# Fitting an antibody to a PemK/MazF family toxin

How does one binding surface accommodate both oil and charge? That was the problem posed by this site on a type II toxin-antitoxin system PemK/MazF family toxin, where aromatic and aliphatic side chains lay beside lysines and arginines. Hydrophobic groups gain from leaving water, whereas charged groups need a partner to repay that cost.

The target sequence: MEINSFDIVLCEFYFSNLNQSKKRPVLVFKNNLPFDDFIAIPISSKIEKMSNDEILIELKNFENGSIPVKSKLILRKTFVVSKSSVIKKYGTVKEDFFKYTKKQFCKYFEC

The starting antibody Fv: VH: QVQLVQSGAEVKKPGASVKVSCKASGYIFANYFVHWVRQAPGQGLEWMGYIFPILGIAKYNEKFKGKATMTSDTSASTAYMELSSLRSDDTAVYYCARPEEPISSYAYWGQGTTVTVSS VL: DIVMTQSPSTLSASVGDRVTITCKASQSVDDEVAWYQQKPGKAPKLLISDEGELESGVPSRFSGSGSGTEFTLTISSLQPDDFATYFCQQLYSFPLTFGQGTKLEIK

This is the structural model for those sequences.
Amino acid sequence: MEINSFDIVLCEFYFSNLNQSKKRPVLVFKNNLPFDDFIAIPISSKIEKMSNDEILIELKNFENGSIPVKSKLILRKTFVVSKSSVIKKYGTVKEDFFKYTKKQFCKYFEC
Amino acid sequence: QVQLVQSGAEVKKPGASVKVSCKASGYIFANYFVHWVRQAPGQGLEWMGYIFPILGIAKYNEKFKGKATMTSDTSASTAYMELSSLRSDDTAVYYCARPEEPISSYAYWGQGTTVTVSS
Amino acid sequence: DIVMTQSPSTLSASVGDRVTITCKASQSVDDEVAWYQQKPGKAPKLLISDEGELESGVPSRFSGSGSGTEFTLTISSLQPDDFATYFCQQLYSFPLTFGQGTKLEIK
């Protein structure tokens, strides 16, 4: 499965504490890292309370594809993940939404 | 086994600089943030900032902007913090620490580097 | 800056006692607080993660609770090994800040 920046993908993660896996949608923020890794920003559907490092994402923000419900990007939880963890591609966000996300990312992390 | 090993104690005069190293092993160094925390003698813990090696970005507590410079060398799996224009109130133990996520609790700590600034 | 205020600053207690250390935030930090133990001459050790989980190798007598602005660390039956200084840390907002510490003395 080809993974590009701007993609929204579903990743599977294993937690040692629970001996279970969980699936979480993420935004591909930067791909083509060493070892077939990419930088991911996780997505949560828990939007009742928003903080200043969270960005709303909804259907209008997609170039193609979609996610099931209005959700948020959680910048503070950005992490590096292997492309081998990707099990599904939901779609791709619009360029202007990705530019806004990059701006907020750099505002939060000072890049 | 994740391990962070810091450089040895330093004794410096006011006005000098010091560069503390934090050598990592047991994980892919570039993939994780490295935070720096200081502890003045008899005092609590104070967050100084971080570096994210894969992107080469650093963020500083405003209190330490201009005092501290945080860098990394991915080929050496080492994070660095340089303190410039040292004063006696820069005397402290300096720790590097690694979270599992960019902003999360620190599961892994270096042993600390004592920097003493005296005339 | 979010100020984390611990109480008490010093606590004297006997082996077997139940002790509670409180950390108050100057504004809501949701539940994003971690707890650390530090013994003299040593680096801090994570006890309770910002997700509220007890870290591997930490005895089950330690527990954390709270949300919003008030958080507690509880030791259900104090042991001699628990003589240390304890710190809370908020991970909600930059700059990340620690409480001033609570020194636990065993009598």

Nothing here was measured: all structures and effects on binding were predicted by a model. Antibody residues carry H: for heavy or L: for light, numbered sequentially along each chain, and residues without a prefix belong to the target.

At the start, CDR-H2 rested against the target's Leu33, Ile39, Phe105 and Phe109, while L:Glu32 and L:Asp50 paired with Arg76 and Lys77. Each mutant was built on the best design up to that point, the current lead, and compared with it.

## CDR-L1 and CDR-H3

Predicted binding strength for the L:p.Asp30Tyr mutant was lower than for the starting design, which remained the lead. This CDR-L1 aspartate had no consistent partner on the target, and the mutant could not be placed reliably, so the contacts offered no explanation.

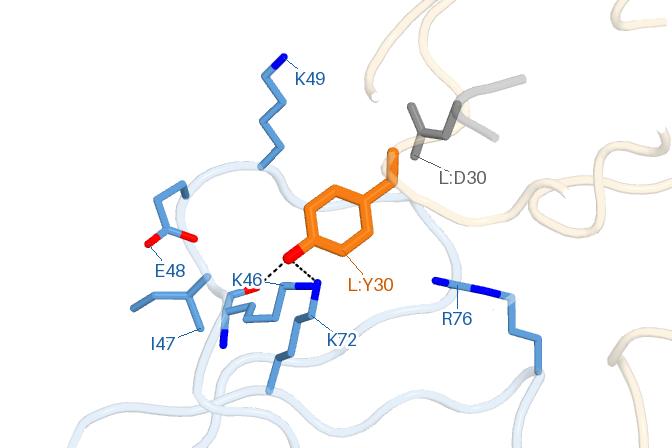
L:p.Asp30Tyr, with the old side chain in gray, the new in orange, and target Lys46, Ile47, Glu48, Lys49, Lys72 and Arg76 in blue. Only one of the repeated predictions is pictured each time, with dashes for its possible hydrogen bonds; the description keeps to bonds found in a majority of the models.

The computed outcome of H:p.Ile103Gln, in CDR-H3, was a large improvement in engagement of the target, and this mutant became the current lead. Neither side chain held a lasting contact. Elsewhere, H:Lys59 settled against Tyr108 and H:Glu101 hydrogen-bonded to the Val80 backbone, while L:Asp50 lost its salt bridge to Lys77. The benefit may have been indirect, with the loop sitting better without a branched hydrophobic residue.

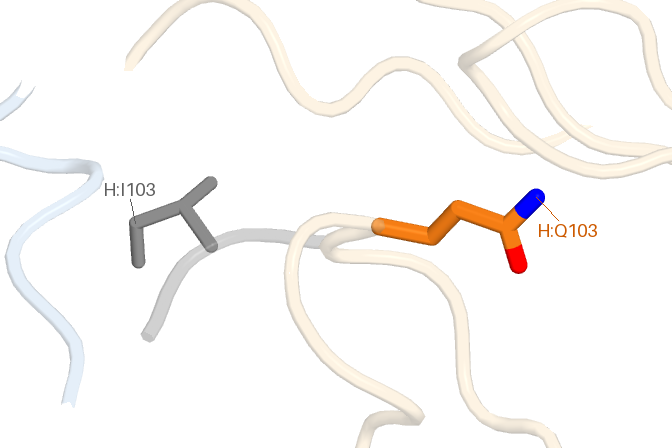
H:p.Ile103Gln, with the old binder overlaid on the new pose and no target residue near enough to draw.

## The light-chain loops

The binder with L:p.Tyr92Trp was expected to bind about as avidly as the current lead, and was set aside. In CDR-L3, the tryptophan kept the tyrosine's backbone hydrogen bond to Arg76 and spread its larger ring against Lys49, Met50, Ser51 and Arg76. The L:Asp50 bridge returned, while H:Ile57 left Phe105. Touching more of the target brought no clear advantage.

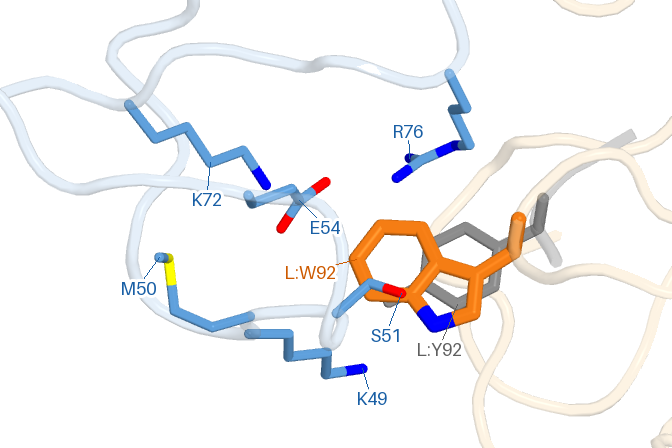
L:p.Tyr92Trp beside target Lys49, Met50, Ser51 and Arg76.

Introducing L:p.Glu53Met in CDR-L2 gave no real shift in predicted binding, so the glutamate stayed. It had leaned on Phe15, and methionine reached Leu18 as well. Any gain in hydrophobic contact was perhaps offset by giving up an acid near a basic surface.

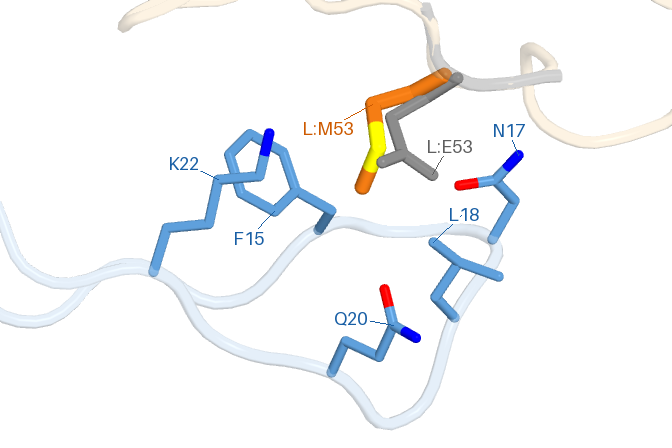
L:p.Glu53Met beside target Phe15, Leu18 and Lys22.

Modelled binding strength for L:p.Asp30Gln seemed level with the current lead, which was retained. In this lead the aspartate formed a salt bridge with Lys46; glutamine instead hydrogen-bonded to Lys72 and the Lys49 backbone. That apparently even exchange suggested that the earlier tyrosine had suffered more from its bulky ring than from losing the charge.

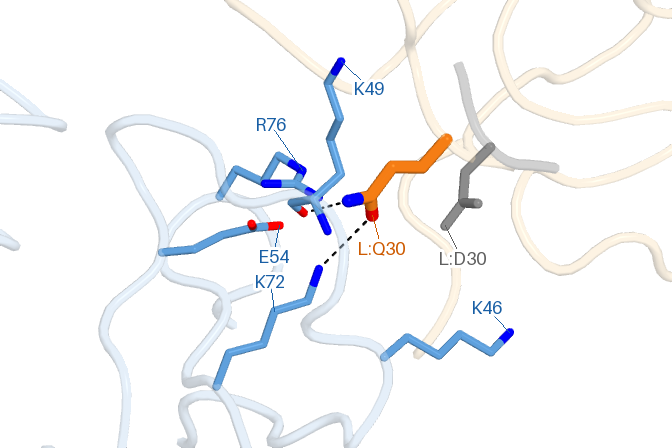
L:p.Asp30Gln with target Lys46, Lys49 and Lys72.

For L:p.Asp31Trp together with L:p.Glu32Asp, the predicted outcome was a loss of engagement, and neither was kept. Tryptophan lay against Lys46, which L:Asp31 had only grazed, and the shorter acid at L:32 still bridged Arg76 and Lys77. L:Asp50 also regained Lys77, and L:Phe94 reached Phe109. These contacts did not explain the decline, and neither mutation could be blamed alone.

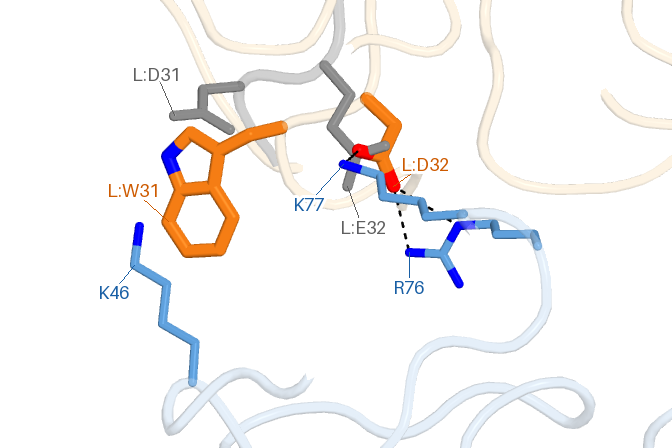
L:p.Asp31Trp and L:p.Glu32Asp with target Lys46, Arg76 and Lys77.

## The tip of CDR-H2

With H:p.Ile54His, the binder was predicted to bind far less avidly than the current lead, so isoleucine stayed. It had nestled against Leu33 and Ile39, whereas the mutant yielded no dependable arrangement. A flat, polar imidazole was probably a poor match for these aliphatic neighbours.

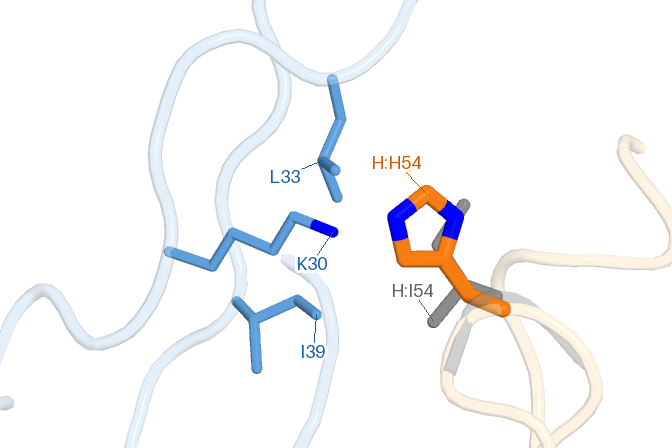
H:p.Ile54His near target Lys30, Leu33 and Ile39.

Introducing H:p.Leu55Glu next door brought a steep decline in computed binding, and it too was dropped. Leucine had covered Ile39 and Phe105; with glutamate, the placement was uncertain. The likely cost was stripping water from a carboxylate to set it against a hydrophobic surface.

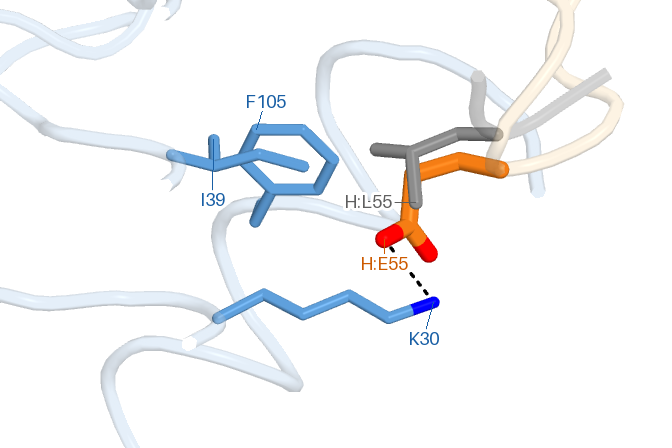
H:p.Leu55Glu near target Lys30, Ile39 and Phe105.

## Around the target's Arg76 and Tyr108

Predicted binding strength for L:p.Glu32Asn was lower than for the current lead, which stood. Salt bridges to Arg76 and Lys77 gave way to a hydrogen bond with Lys77, and other contacts lapsed, including the bridge from L:Glu51 to Lys22. The basic pair seemed to prefer a negative partner, although keeping that charge had not been enough in the earlier double mutant.

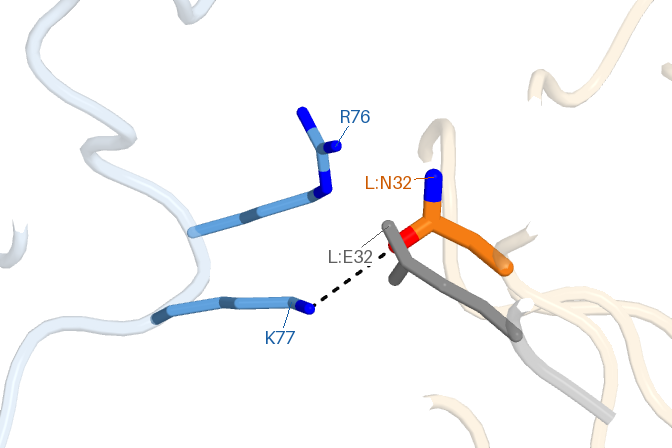
L:p.Glu32Asn with target Arg76 and Lys77.

The modelled outcome of L:p.Leu91Tyr, in CDR-L3, was a loss of engagement, and leucine was retained. Either residue only brushed Arg76. Elsewhere, H:Lys59 traded contact with Tyr108 for a salt bridge to Glu110, H:Ile57 left Phe105, and L:Glu51 lost Arg24. The larger ring may have disturbed the surrounding fit.

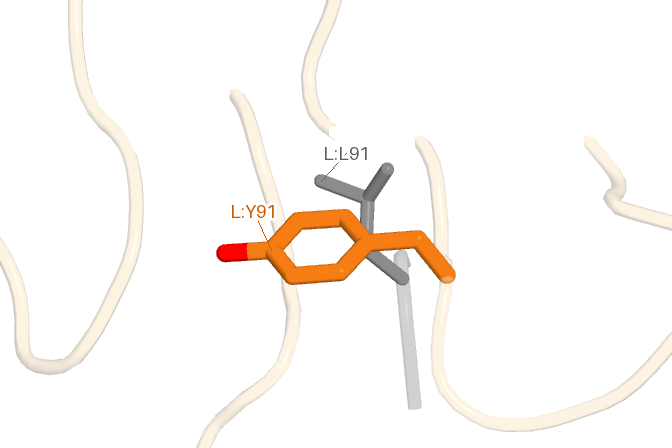
L:p.Leu91Tyr, with no target residue within drawing distance.

The binder with L:p.Phe94Leu, in the same loop, was expected to bind far more avidly, and it became the current lead. Phenylalanine had pressed against Tyr108, which leucine scarcely reached. H:Ile57, H:Lys59 and H:Lys65 also lost contacts with Phe105, Tyr108 and Glu110, respectively. Those losses could not explain the gain; relief of crowding was one possibility.

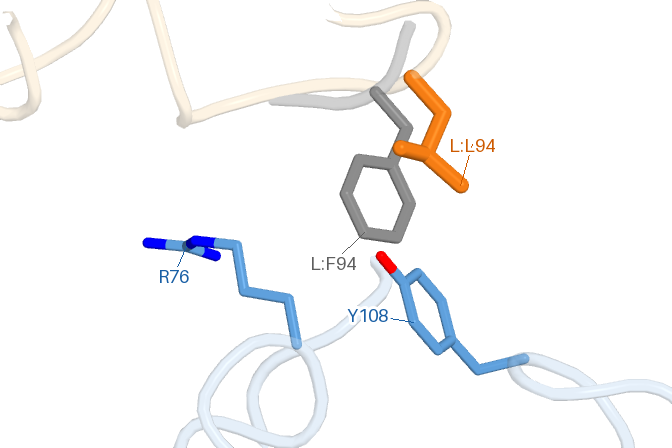
L:p.Phe94Leu beside target Arg76 and Tyr108.

## CDR-H2 and the CDR3 loops

Introducing H:p.Phe52Leu in CDR-H2 produced a large decline in predicted binding, so phenylalanine stayed. Its ring had rested on Val80, while leucine found no regular partner. The position apparently needed the ring's reach or broad face.

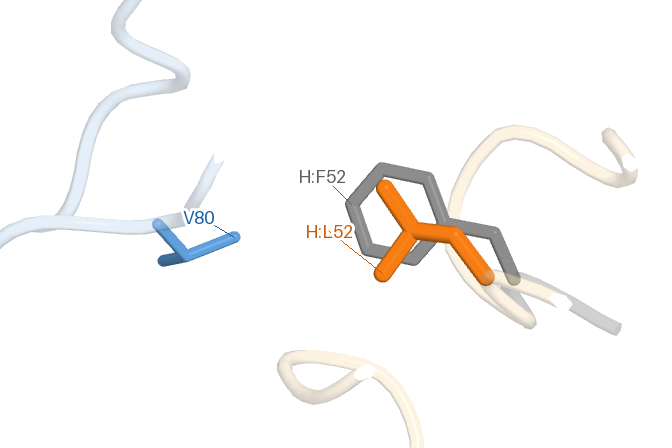
H:p.Phe52Leu beside target Val80.

Computed binding strength for H:p.Glu101Ala with L:p.Tyr92Lys was higher than for the current lead, and both were carried forward. H:Glu101 had contacted Phe79 and the Val80 backbone; alanine lay against Lys77. L:Lys92 kept the tyrosine's contact with Arg76, despite their like charges, and added a hydrogen bond to Ser51 and a salt bridge to Glu54. The binder shifted, moving H:Pro102 from Phe13 and Phe79 onto Arg76, Tyr108 and Phe109. The new polar pairing or the reseated loop could have helped, but neither mutation was tried alone.

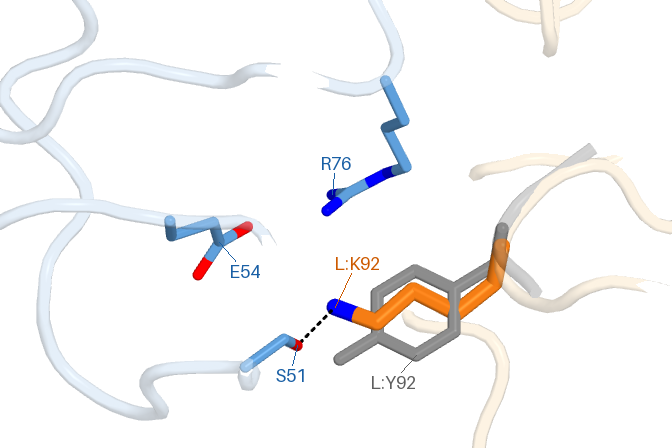
L:p.Tyr92Lys with target Ser51, Glu54 and Arg76.

The predicted outcome of H:p.Ile57Val, in CDR-H2, was essentially no change in engagement, and the current lead remained. Isoleucine had lain against Phe109 and Cys111, which the shorter valine only skimmed, and H:Gln103 lost its packing against Tyr108. A snug fit at H:57 seemed dispensable.

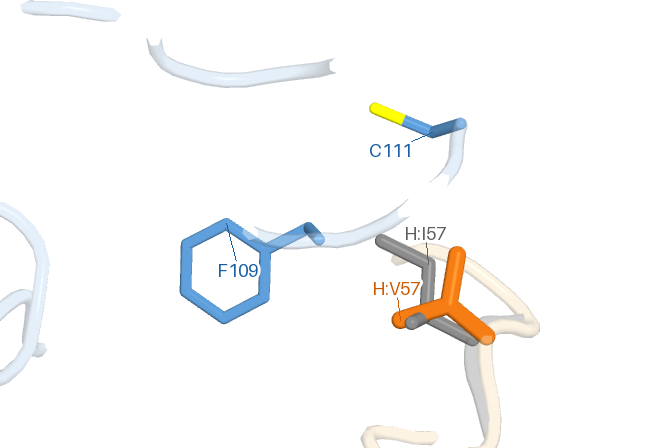
H:p.Ile57Val beside target Phe109 and Cys111.

The binder with H:p.Gln103Gly was expected to bind about as avidly as the current lead, so glutamine stayed. By now that residue hydrogen-bonded to Tyr108 and, through its backbone, to Arg76 and Lys77. Glycine kept none of this, and the binder shifted, returning H:Pro102 to Phe13 and Phe79. That alternative seating may have compensated. It also suggested that the earlier gain at H:103 owed more to removing isoleucine than to adding glutamine, though the backgrounds differed.

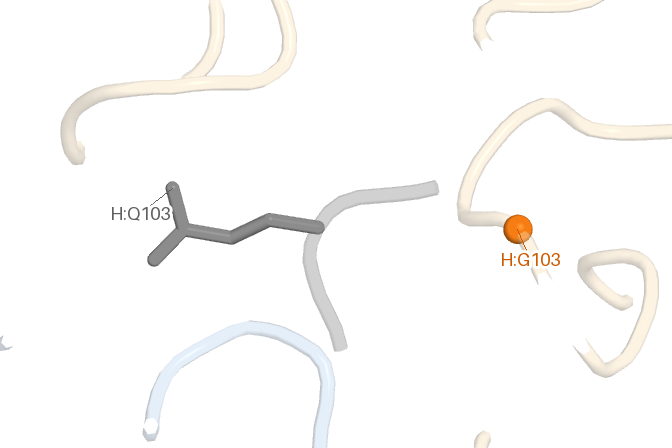
H:p.Gln103Gly, with the old binder overlaid on the new pose and no target residue near enough to draw.

## The whole interface

The best design carried H:p.Glu101Ala, H:p.Ile103Gln, L:p.Tyr92Lys and L:p.Phe94Leu. It was predicted to bind far better than the start, with a confidently modelled interface.

Its sequence: VH: QVQLVQSGAEVKKPGASVKVSCKASGYIFANYFVHWVRQAPGQGLEWMGYIFPILGIAKYNEKFKGKATMTSDTSASTAYMELSSLRSDDTAVYYCARPEAPQSSYAYWGQGTTVTVSS VL: DIVMTQSPSTLSASVGDRVTITCKASQSVDDEVAWYQQKPGKAPKLLISDEGELESGVPSRFSGSGSGTEFTLTISSLQPDDFATYFCQQLKSLPLTFGQGTKLEIK

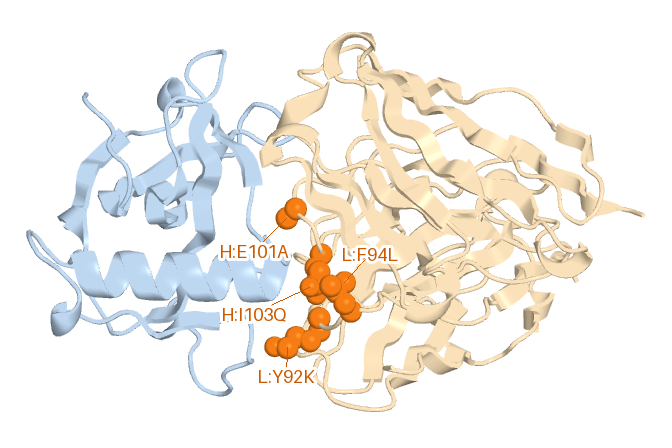
The final complex, with the target pale blue, the binder pale orange and side chains that differ from the start as orange spheres.

So what did this target want? On its hydrophobic side, the predictions favored an aromatic ring at H:52 against Val80, and aliphatic residues at H:54 and H:55 against Leu33, Ile39 and Phe105. Replacing that ring with leucine, or putting histidine or glutamate at the loop tip, carried the largest predicted penalties, while H:57 tolerated trimming.

On its charged side, they favored glutamate at L:32 facing Arg76 and Lys77, with the CDR-L2 acids meeting Lys77, Arg24 and Lys22. In the CDR3 loops, they favored leucine over phenylalanine at L:94, glutamine or glycine at H:103, and alanine at H:101 together with lysine at L:92. They argued against tyrosine at L:30 or L:91, and no mutant that added aromatic bulk to the light chain improved predicted binding.